The target is General stress protein FMN-binding split barrel domain-containing protein, from Eubacteriales.

Target sequence: MLKPEEIIAARILMNTNEVFLSSVGAGGGPRSSIITKLRSEGHNVIYFGAPINSQKVQNIRQNQNASICYYSGSDSITLLGRVEFVTDNTLRKQLWHEWCKKTNAIALNEYDFCPMKFTTTEATFWIRNKLSTFTYE

Starting binder: MVLDEREAEAGGQRWEIEVYRDEDSGRQYISVENLDTGDRPRFSVEDAKAALRELMADDPELQSGLARSDALEDEDEEDLARRLMAAMAELFLD

A model of the two together, with the target as the first chain:
Amino acid sequence: MLKPEEIIAARILMNTNEVFLSSVGAGGGPRSSIITKLRSEGHNVIYFGAPINSQKVQNIRQNQNASICYYSGSDSITLLGRVEFVTDNTLRKQLWHEWCKKTNAIALNEYDFCPMKFTTTEATFWIRNKLSTFTYE
Amino acid sequence: MVLDEREAEAGGQRWEIEVYRDEDSGRQYISVENLDTGDRPRFSVEDAKAALRELMADDPELQSGLARSDALEDEDEEDLARRLMAAMAELFLD
């Protein structure tokens, strides 16, 4: 059953260009970094990219579990989920186009670009001064 | 099957709001798409209606904006879709 906080979380994400990704590093410790959102389907699916040799990509190869956090004002959203690498060539080309459009300070050739898909399994919101948690299939 | 749709411009970007019936499940959905970014949240119509009513009950300022579309209790399926699209446009495009 959809709650108002979920609509607000999707709206905030649409107005957010960069989010915080946490991946599981060697030894099990977290590594947090800023990533550029390329596309989203509400707070349930977020596409992003990184250089193929980056530490976050290596972490994800070893452990697909990750989290994404973003905010607007005093509202904050924490998403737990899993990351998959995008393998469909048509989608990879579309995400590469979005990467080039959104990133003017980082130049990669397409072969060094690693597009990924984050799928949310649990969300924790602090929205309108209320704490709530949702679990998804 | 698309039941209703509306295109709009806001903030220098192109948007599309659509109510459709999913052929596999038979459920109706409303989607809000930013055509320039590809972001497209979507919600079932029943869930969106319930959530918007709850949001309006909790926030008097939203009542003044969204309440002009009434309580979203209409019996006509097409009129409900039109009103829901208007409420979503006001929420997302503003």
């Amino acid at each position: 059953m959809l709650k108002p906080e979920e609509i607000i979380a999707a709206r905030i994400l649409m107005n957010t260009n960069e989010v915080f990704l946490s991946s599981v590093g060697a030894g099990g410790g977290p590594r947090s970094s800023i990533i550029t959102k390329l596309r989203s389907e509400g707070h349930n699916v977020i596409y992003f990219g990184a250089p193929i040799n980056s530490q976050k990509v290596q972490n994800i190869r070893q452990n697909q579990n990750a989290s994404i956090c973003y905010y607007s004002g005093s509202d904050s959203i924490t998403l737990l989920g899993r990351v998959e690498f995008v393998t469909d060539n048509t989608l990879r080309k579309q995400l590469w186009h979005e990467w080039c459009k959104k990133t003017n300070a980082i130049a990669l050739n397409e072969y060094d670009f690693c597009p990924m898909k984050f799928t949310t399994t649990e969300a924790t919101f602090w929205i309108r001064n209320k704490l709530s948690t949702f679990t998804y299939e | 099957m698309v039941l209703d749709e509306r295109e709009a411009e806001a903030g220098g970007q192109r948007w599309e709001i659509e109510v459709y019936r999913d052929e596999d499940s038979g459920r109706q959905y409303i989607s809000v798409e930013n055509l320039d970014t590809g972001d497209r949240p979507r919600f079932s119509v029943e869930d969106a209606k319930a959530a918007l009513r709850e949001l309006m009950a909790d926030d008097p300022e939203l009542q003044s904006g969204l309440a002009r579309s009434d309580a979203l209790e209409d019996e006509d399926e097409e009129d409900l879709a039109r009103r829901l699209m208007a409420a979503m446009a006001e929420l997302f495009l503003d």

All structures and binding effects described here come from computer prediction, not laboratory measurement.

Problem: The starting binder is the reference. Its Asp39 touches target Met14, salt-bridges Lys37 and hydrogen-bonds to Ser40, while its Leu55 rests on target Pro4. What do D39Y and L55V do?

Solution: Predicted affinity falls sharply, and the candidate finds no reliable placement. Tyrosine gives up the charge and valine shortens a contact, so either could be responsible.

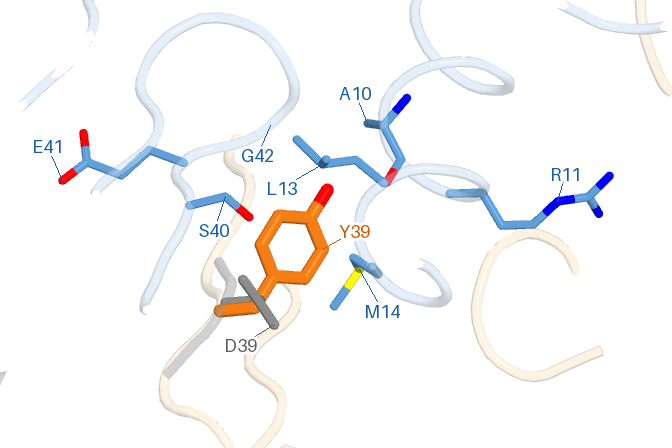
D39Y overlaid on the reference pose near target Met14 and Ser40, with the old side chain gray, the new orange and the target blue. Only one of the repeated predictions is pictured each time, with dashes for its possible hydrogen bonds; some don't hold up in repeat predictions, and the text doesn't count them.

Problem: Binder Glu54 pairs with target Lys3 and touches Pro4; binder Met88 grazes target Ile7. How do E54M and M88E fare?

Solution: The candidate ranks far lower, with no dependable pose. Removing a salt bridge and putting charge beside a hydrophobic residue may both hurt.

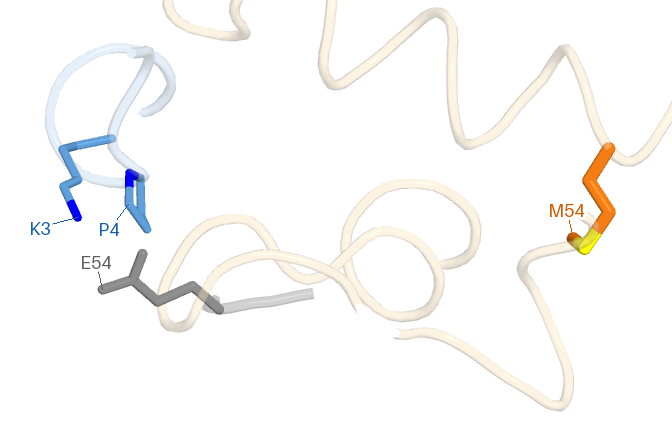
E54M overlaid on the reference pose beside target Lys3 and Pro4.

Problem: Binder Asp36, in a loop, makes a backbone hydrogen bond to target Lys101. What happens with D36F plus M88Q, near target Ile7?

Solution: Binding is predicted to be much weaker, and the complex is uncertain. A backbone bond need not depend on its side chain, so the contacts offer no clear explanation.

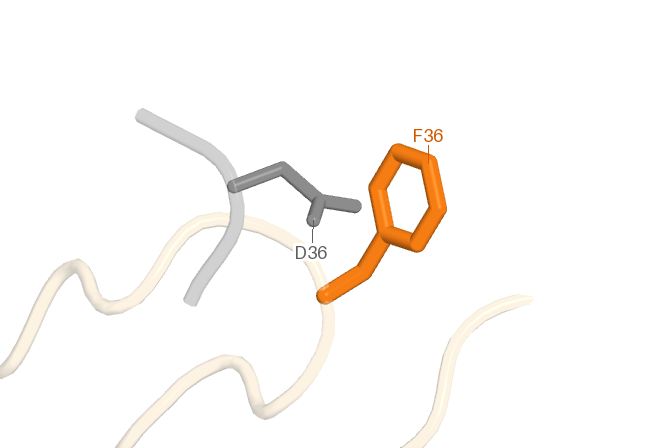
D36F overlaid on the reference pose, with no target residue close enough to draw.

Problem: Binder Asp39 and Glu54 pair with target Lys37 and Lys3, respectively. What follows from D39F and E54T?

Solution: Predicted affinity falls steeply, leaving no trustworthy pose. Both acidic partners for these lysines disappear, a plausible cause.

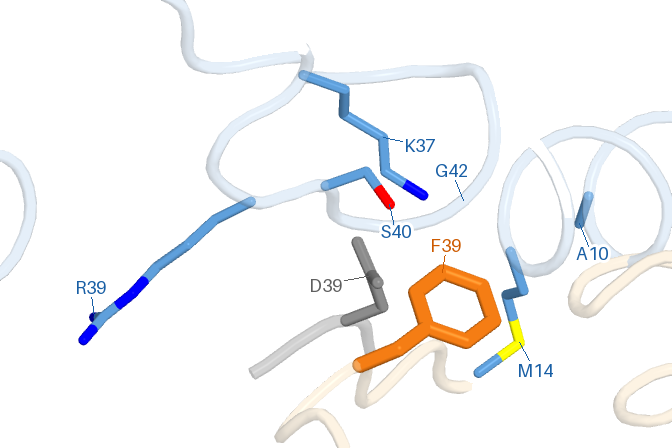
D39F overlaid on the reference pose near target Met14, Lys37 and Ser40.

Problem: Binder Thr37 brushes target Leu38, Arg39 and Glu98; binder Ala51 nestles against target Leu2, Lys3, Pro4 and Ile7. How do T37R and A51Y compare with the reference?

Solution: The candidate ranks far lower and has no settled placement. Tyrosine may overfill alanine's niche, and arginine may repel target Arg39.

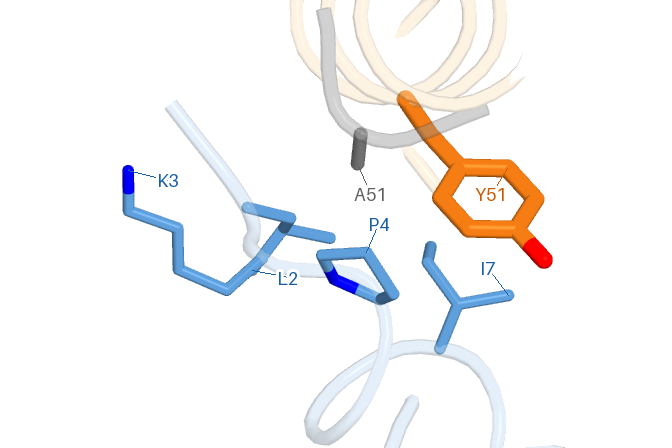
A51Y beside target Leu2, Lys3, Pro4 and Ile7.

Problem: Binder Phe92 lies against target Ile7, Arg11 and Met14. What results from F92W together with E54A, at the partner of target Lys3?

Solution: The candidate is predicted to bind much worse, without a credible pose. The larger ring, the missing charge or both could explain this.

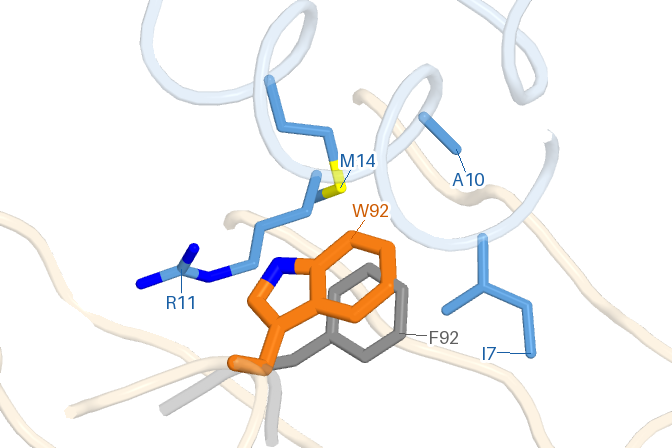
F92W beside target Ile7, Ala10, Arg11 and Met14.

Problem: Binder Arg42 has no persistent target contact, whereas Ala51 meets target Leu2, Lys3, Pro4 and Ile7. What do R42K and A51V do?

Solution: Predicted affinity falls. Binder Lys42 makes no lasting contact either, and Val51 keeps alanine's neighbours. Binder Asp47 gains a hydrogen bond to target Leu2's backbone, but binder Glu54 switches from target Lys3 to Arg128, which loses binder Asp58. Valine's bulk may nudge the helix.

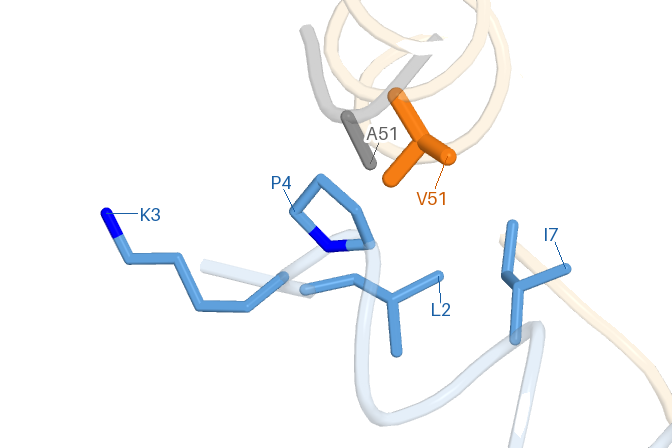
A51V against target Leu2, Lys3, Pro4 and Ile7.

Problem: Binder Leu91 touches target Arg11 and bonds to it through the backbone. How does L91Q fare with A51I, facing target Leu2 and Pro4?

Solution: It ranks far lower, with no reliable complex. Isoleucine may crowd position 51, while glutamine offers less hydrophobic surface.

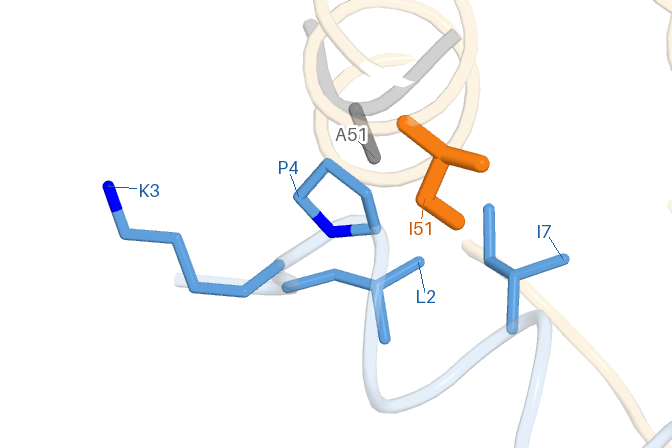
A51I overlaid on the reference pose near target Leu2, Lys3, Pro4 and Ile7.

Problem: Binder Asp39 engages target Met14, Lys37 and Ser40, and binder Leu55 covers target Pro4. What about D39Y with L55Q?

Solution: Binding is predicted to be far weaker, and the pose is unresolved. Every aromatic tried at 39 accompanies a large loss, suggesting poor fit, though none is tested alone.

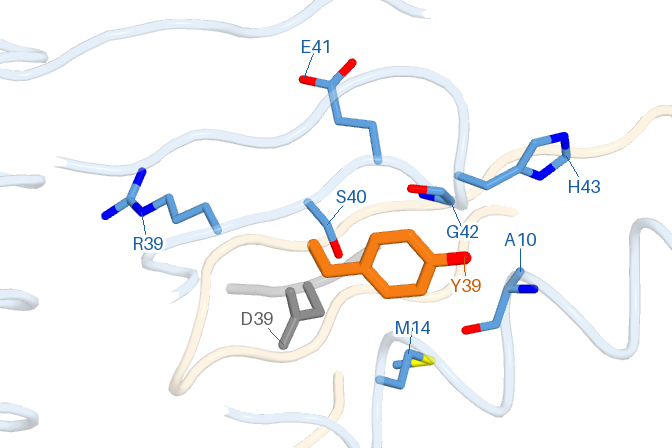
D39Y overlaid on the reference pose near target Met14, Arg39 and Ser40.

Problem: Binder Arg40 pairs backbone to backbone with target Ser40, and binder Thr37 skims target Leu38, Arg39 and Glu98. What do T37D and R40F bring?

Solution: Predicted affinity falls greatly, with no convincing placement. Added negative charge near target Glu98 might contribute, but the contacts leave the cause open.

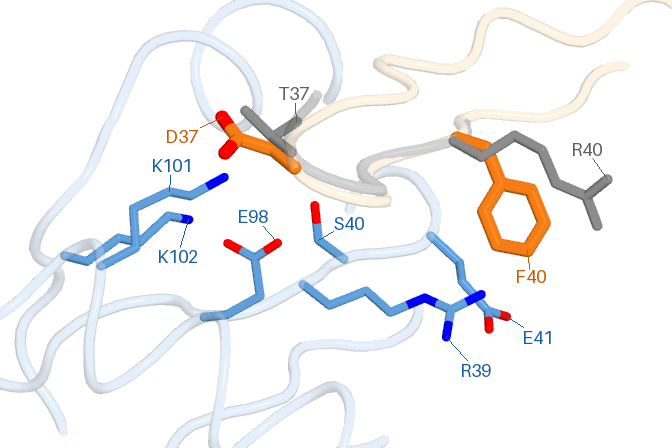
T37D and R40F near target Arg39, Ser40, Glu41 and Glu98.

Problem: Binder Asp47 touches target Leu2, and binder Met88 only just reaches target Ile7. How do D47E and M88F perform?

Solution: The candidate is predicted to bind better and becomes the reference. Binder Glu47 touches target Met1 and Leu2 and hydrogen-bonds to Leu2's backbone, while binder Phe88 settles on target Ile7. Binder Val32 also gains target Met14, and binder Pro41 gains target Ala10. Longer reach and fuller hydrophobic cover may both help.

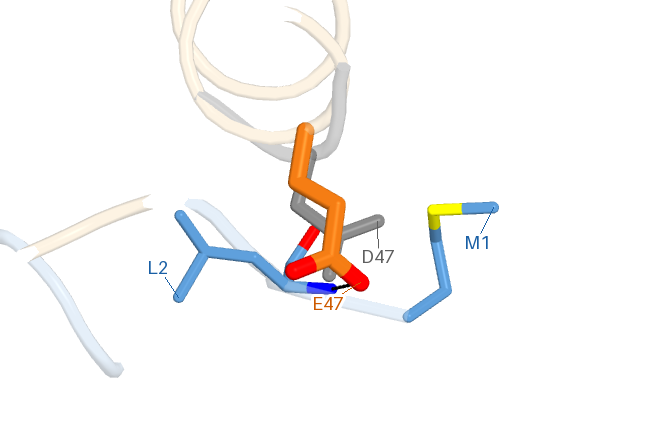
D47E beside target Met1 and Leu2.

Problem: Binder Phe43 contacts target Leu2 and Ile7, and binder Phe88 shares that Ile7. What happens with F43L and F88Y?

Solution: The candidate ranks far lower and lacks a dependable pose. A smaller side chain and an added hydroxyl could each disturb this hydrophobic cluster.

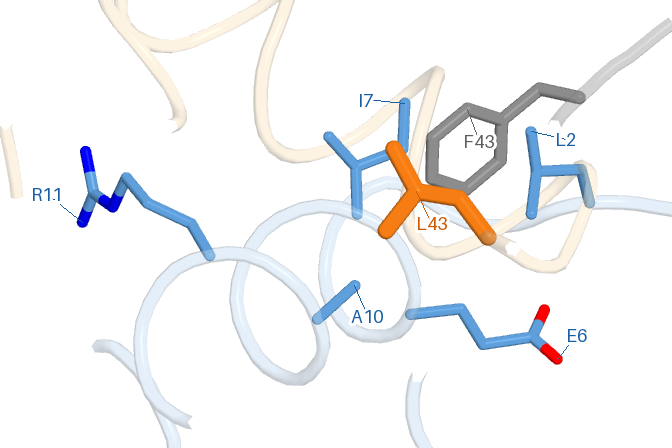
F43L overlaid on the reference pose near target Leu2, Ile7 and Ala10.

Problem: Binder Asp39 still engages target Met14, Lys37 and Ser40; binder Ala51 touches target Leu2, Lys3 and Pro4. What do D39N and A51I do?

Solution: Predicted affinity falls sharply, and placement is uncertain. Asparagine keeps aspartate's shape without its charge, but isoleucine also appeared in an earlier loss, so crowding is a suspect.

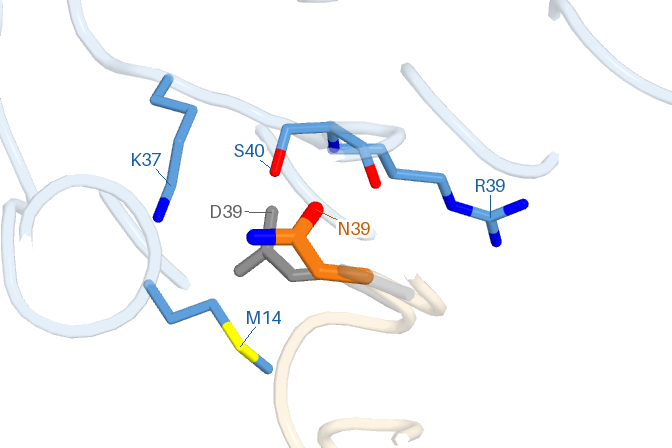
D39N overlaid on the reference pose near target Met14, Lys37 and Ser40.

Problem: Binder Glu47 contacts target Met1 and Leu2, and binder Leu55 meets target Pro4 and Arg128. How do E47I and L55W fare?

Solution: The candidate is predicted to bind much more weakly, with no credible complex. Isoleucine's side chain cannot hydrogen-bond to target Leu2, and tryptophan may be too large.

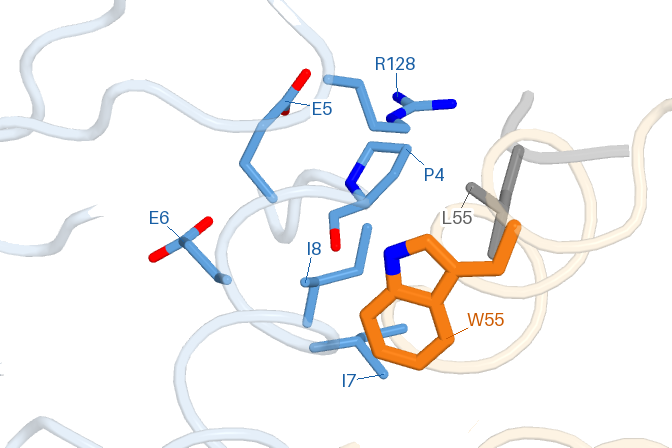
L55W overlaid on the reference pose near target Pro4, Ile7 and Arg128.

Problem: Binder Gln13 has no lasting target contact; binder Pro41, in a strand, touches target Ala10 and Met14. What follows from Q13D and P41V?

Solution: Predicted affinity rises, making this the reference. Binder Asp13 has no lasting contact either, while Val41 adds target Gly42. Binder Arg40 now touches target Glu41 and pairs with Gly42's backbone, although binder Asp39 loses a bond to target Ser40 and binder Glu47 leaves target Met1. Valine suits strands better than proline and probably extends the pairing, though it is not tested alone.

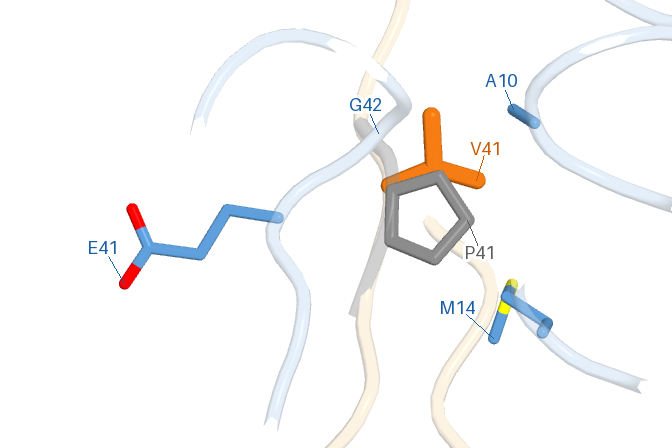
P41V beside target Ala10, Met14, Glu41 and Gly42.

Problem: Binder Asp39 contacts target Met14, Lys37 and Ser40's backbone; binder Val41 meets target Ala10, Met14 and Gly42. What do D39S and V41F do?

Solution: The candidate ranks lower. Binder Ser39 trades the salt bridge for more bonding to target Ser40, and binder Phe41 exchanges target Met14 for Ile7. Binder Phe43 loses target Ile7, Ala51 loses target Leu2, and Glu54 loses its bridge to target Lys3. The new ring may displace its neighbours.

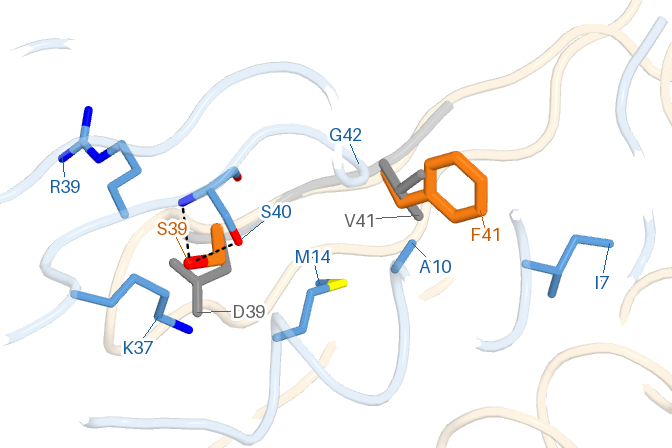
D39S and V41F near target Ile7, Ala10, Met14, Lys37 and Ser40.

Problem: Binder Ala51 touches target Leu2 and Pro4, and binder Phe92 covers target Ile7, Arg11 and Met14. How do A51I and F92Y compare?

Solution: Binding is predicted to be far worse. Binder Ile51 adds target Ile7, and Tyr92 hydrogen-bonds to that residue's backbone. However, binder Val41 loses target Ala10 and Gly42, and binder Leu55 loses target Arg128. Extra bulk may pry the surfaces apart.

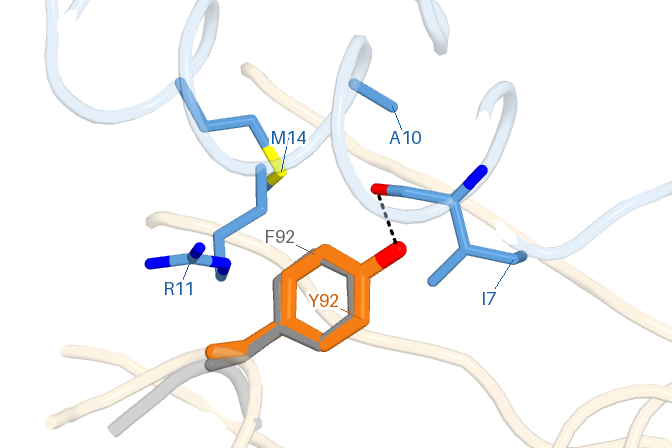
F92Y against target Ile7, Ala10, Arg11 and Met14.

Problem: Binder Asp39 contacts target Met14, Lys37 and Ser40, while binder Leu91 now only grazes target Ile7 and Arg11. What results from D39S and L91I?

Solution: Predicted affinity is essentially unchanged, and the reference stays. Binder Ser39 again swaps the salt bridge for more bonding to target Ser40. Binder Ile91 rests on target Arg11, but binder Phe88 loses target Ile7. Serine seems tolerable, which points toward V41F in the earlier loss.

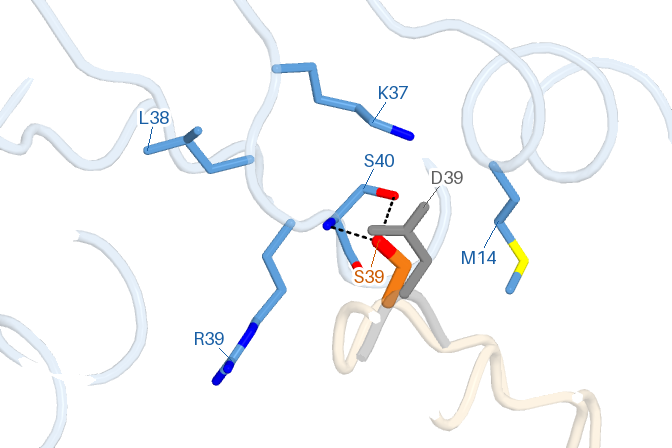
D39S near target Met14, Lys37 and Ser40.

The best design carries Q13D, P41V, D47E and M88F and is predicted to bind far more tightly than the start.

Final binder: MVLDEREAEAGGDRWEIEVYRDEDSGRQYISVENLDTGDRVRFSVEEAKAALRELMADDPELQSGLARSDALEDEDEEDLARRLMAAFAELFLD

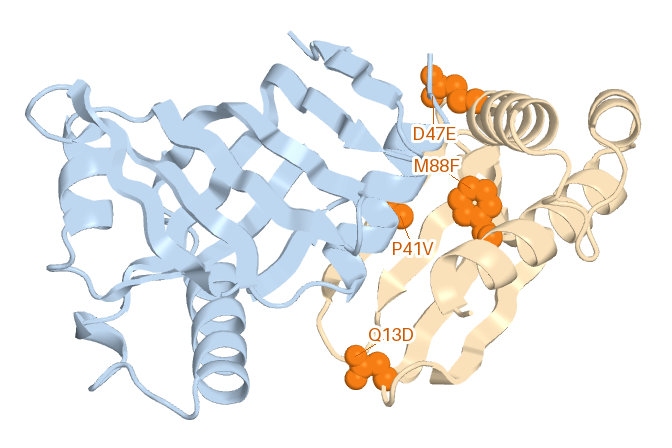
The final complex, with the target pale blue, the binder pale orange and substituted side chains as orange spheres.

The predictions favor hydrophobic cover for target Leu2, Ile7 and Met14, with phenylalanine at binder 43, 88 and 92 and tryptophan at 15. They favor a binder strand whose Arg40 pairs with the target backbone at Ser40 and Gly42, flanked by valine at 41 and a small polar aspartate or serine at 39. Along the binder's first helix, they favor Glu47 reaching target Leu2's backbone, Ala51 and Leu55 against target Pro4, and Glu54 and Asp58 opposite target Lys3 and Arg128.

Because substitutions come in pairs, individual effects remain inferences. The predictions nevertheless argue against anything larger than alanine at binder 51, aromatics at 39 or 41, enlarging or adding hydroxyls to the rings at 88 and 92, and removing the charge at 54.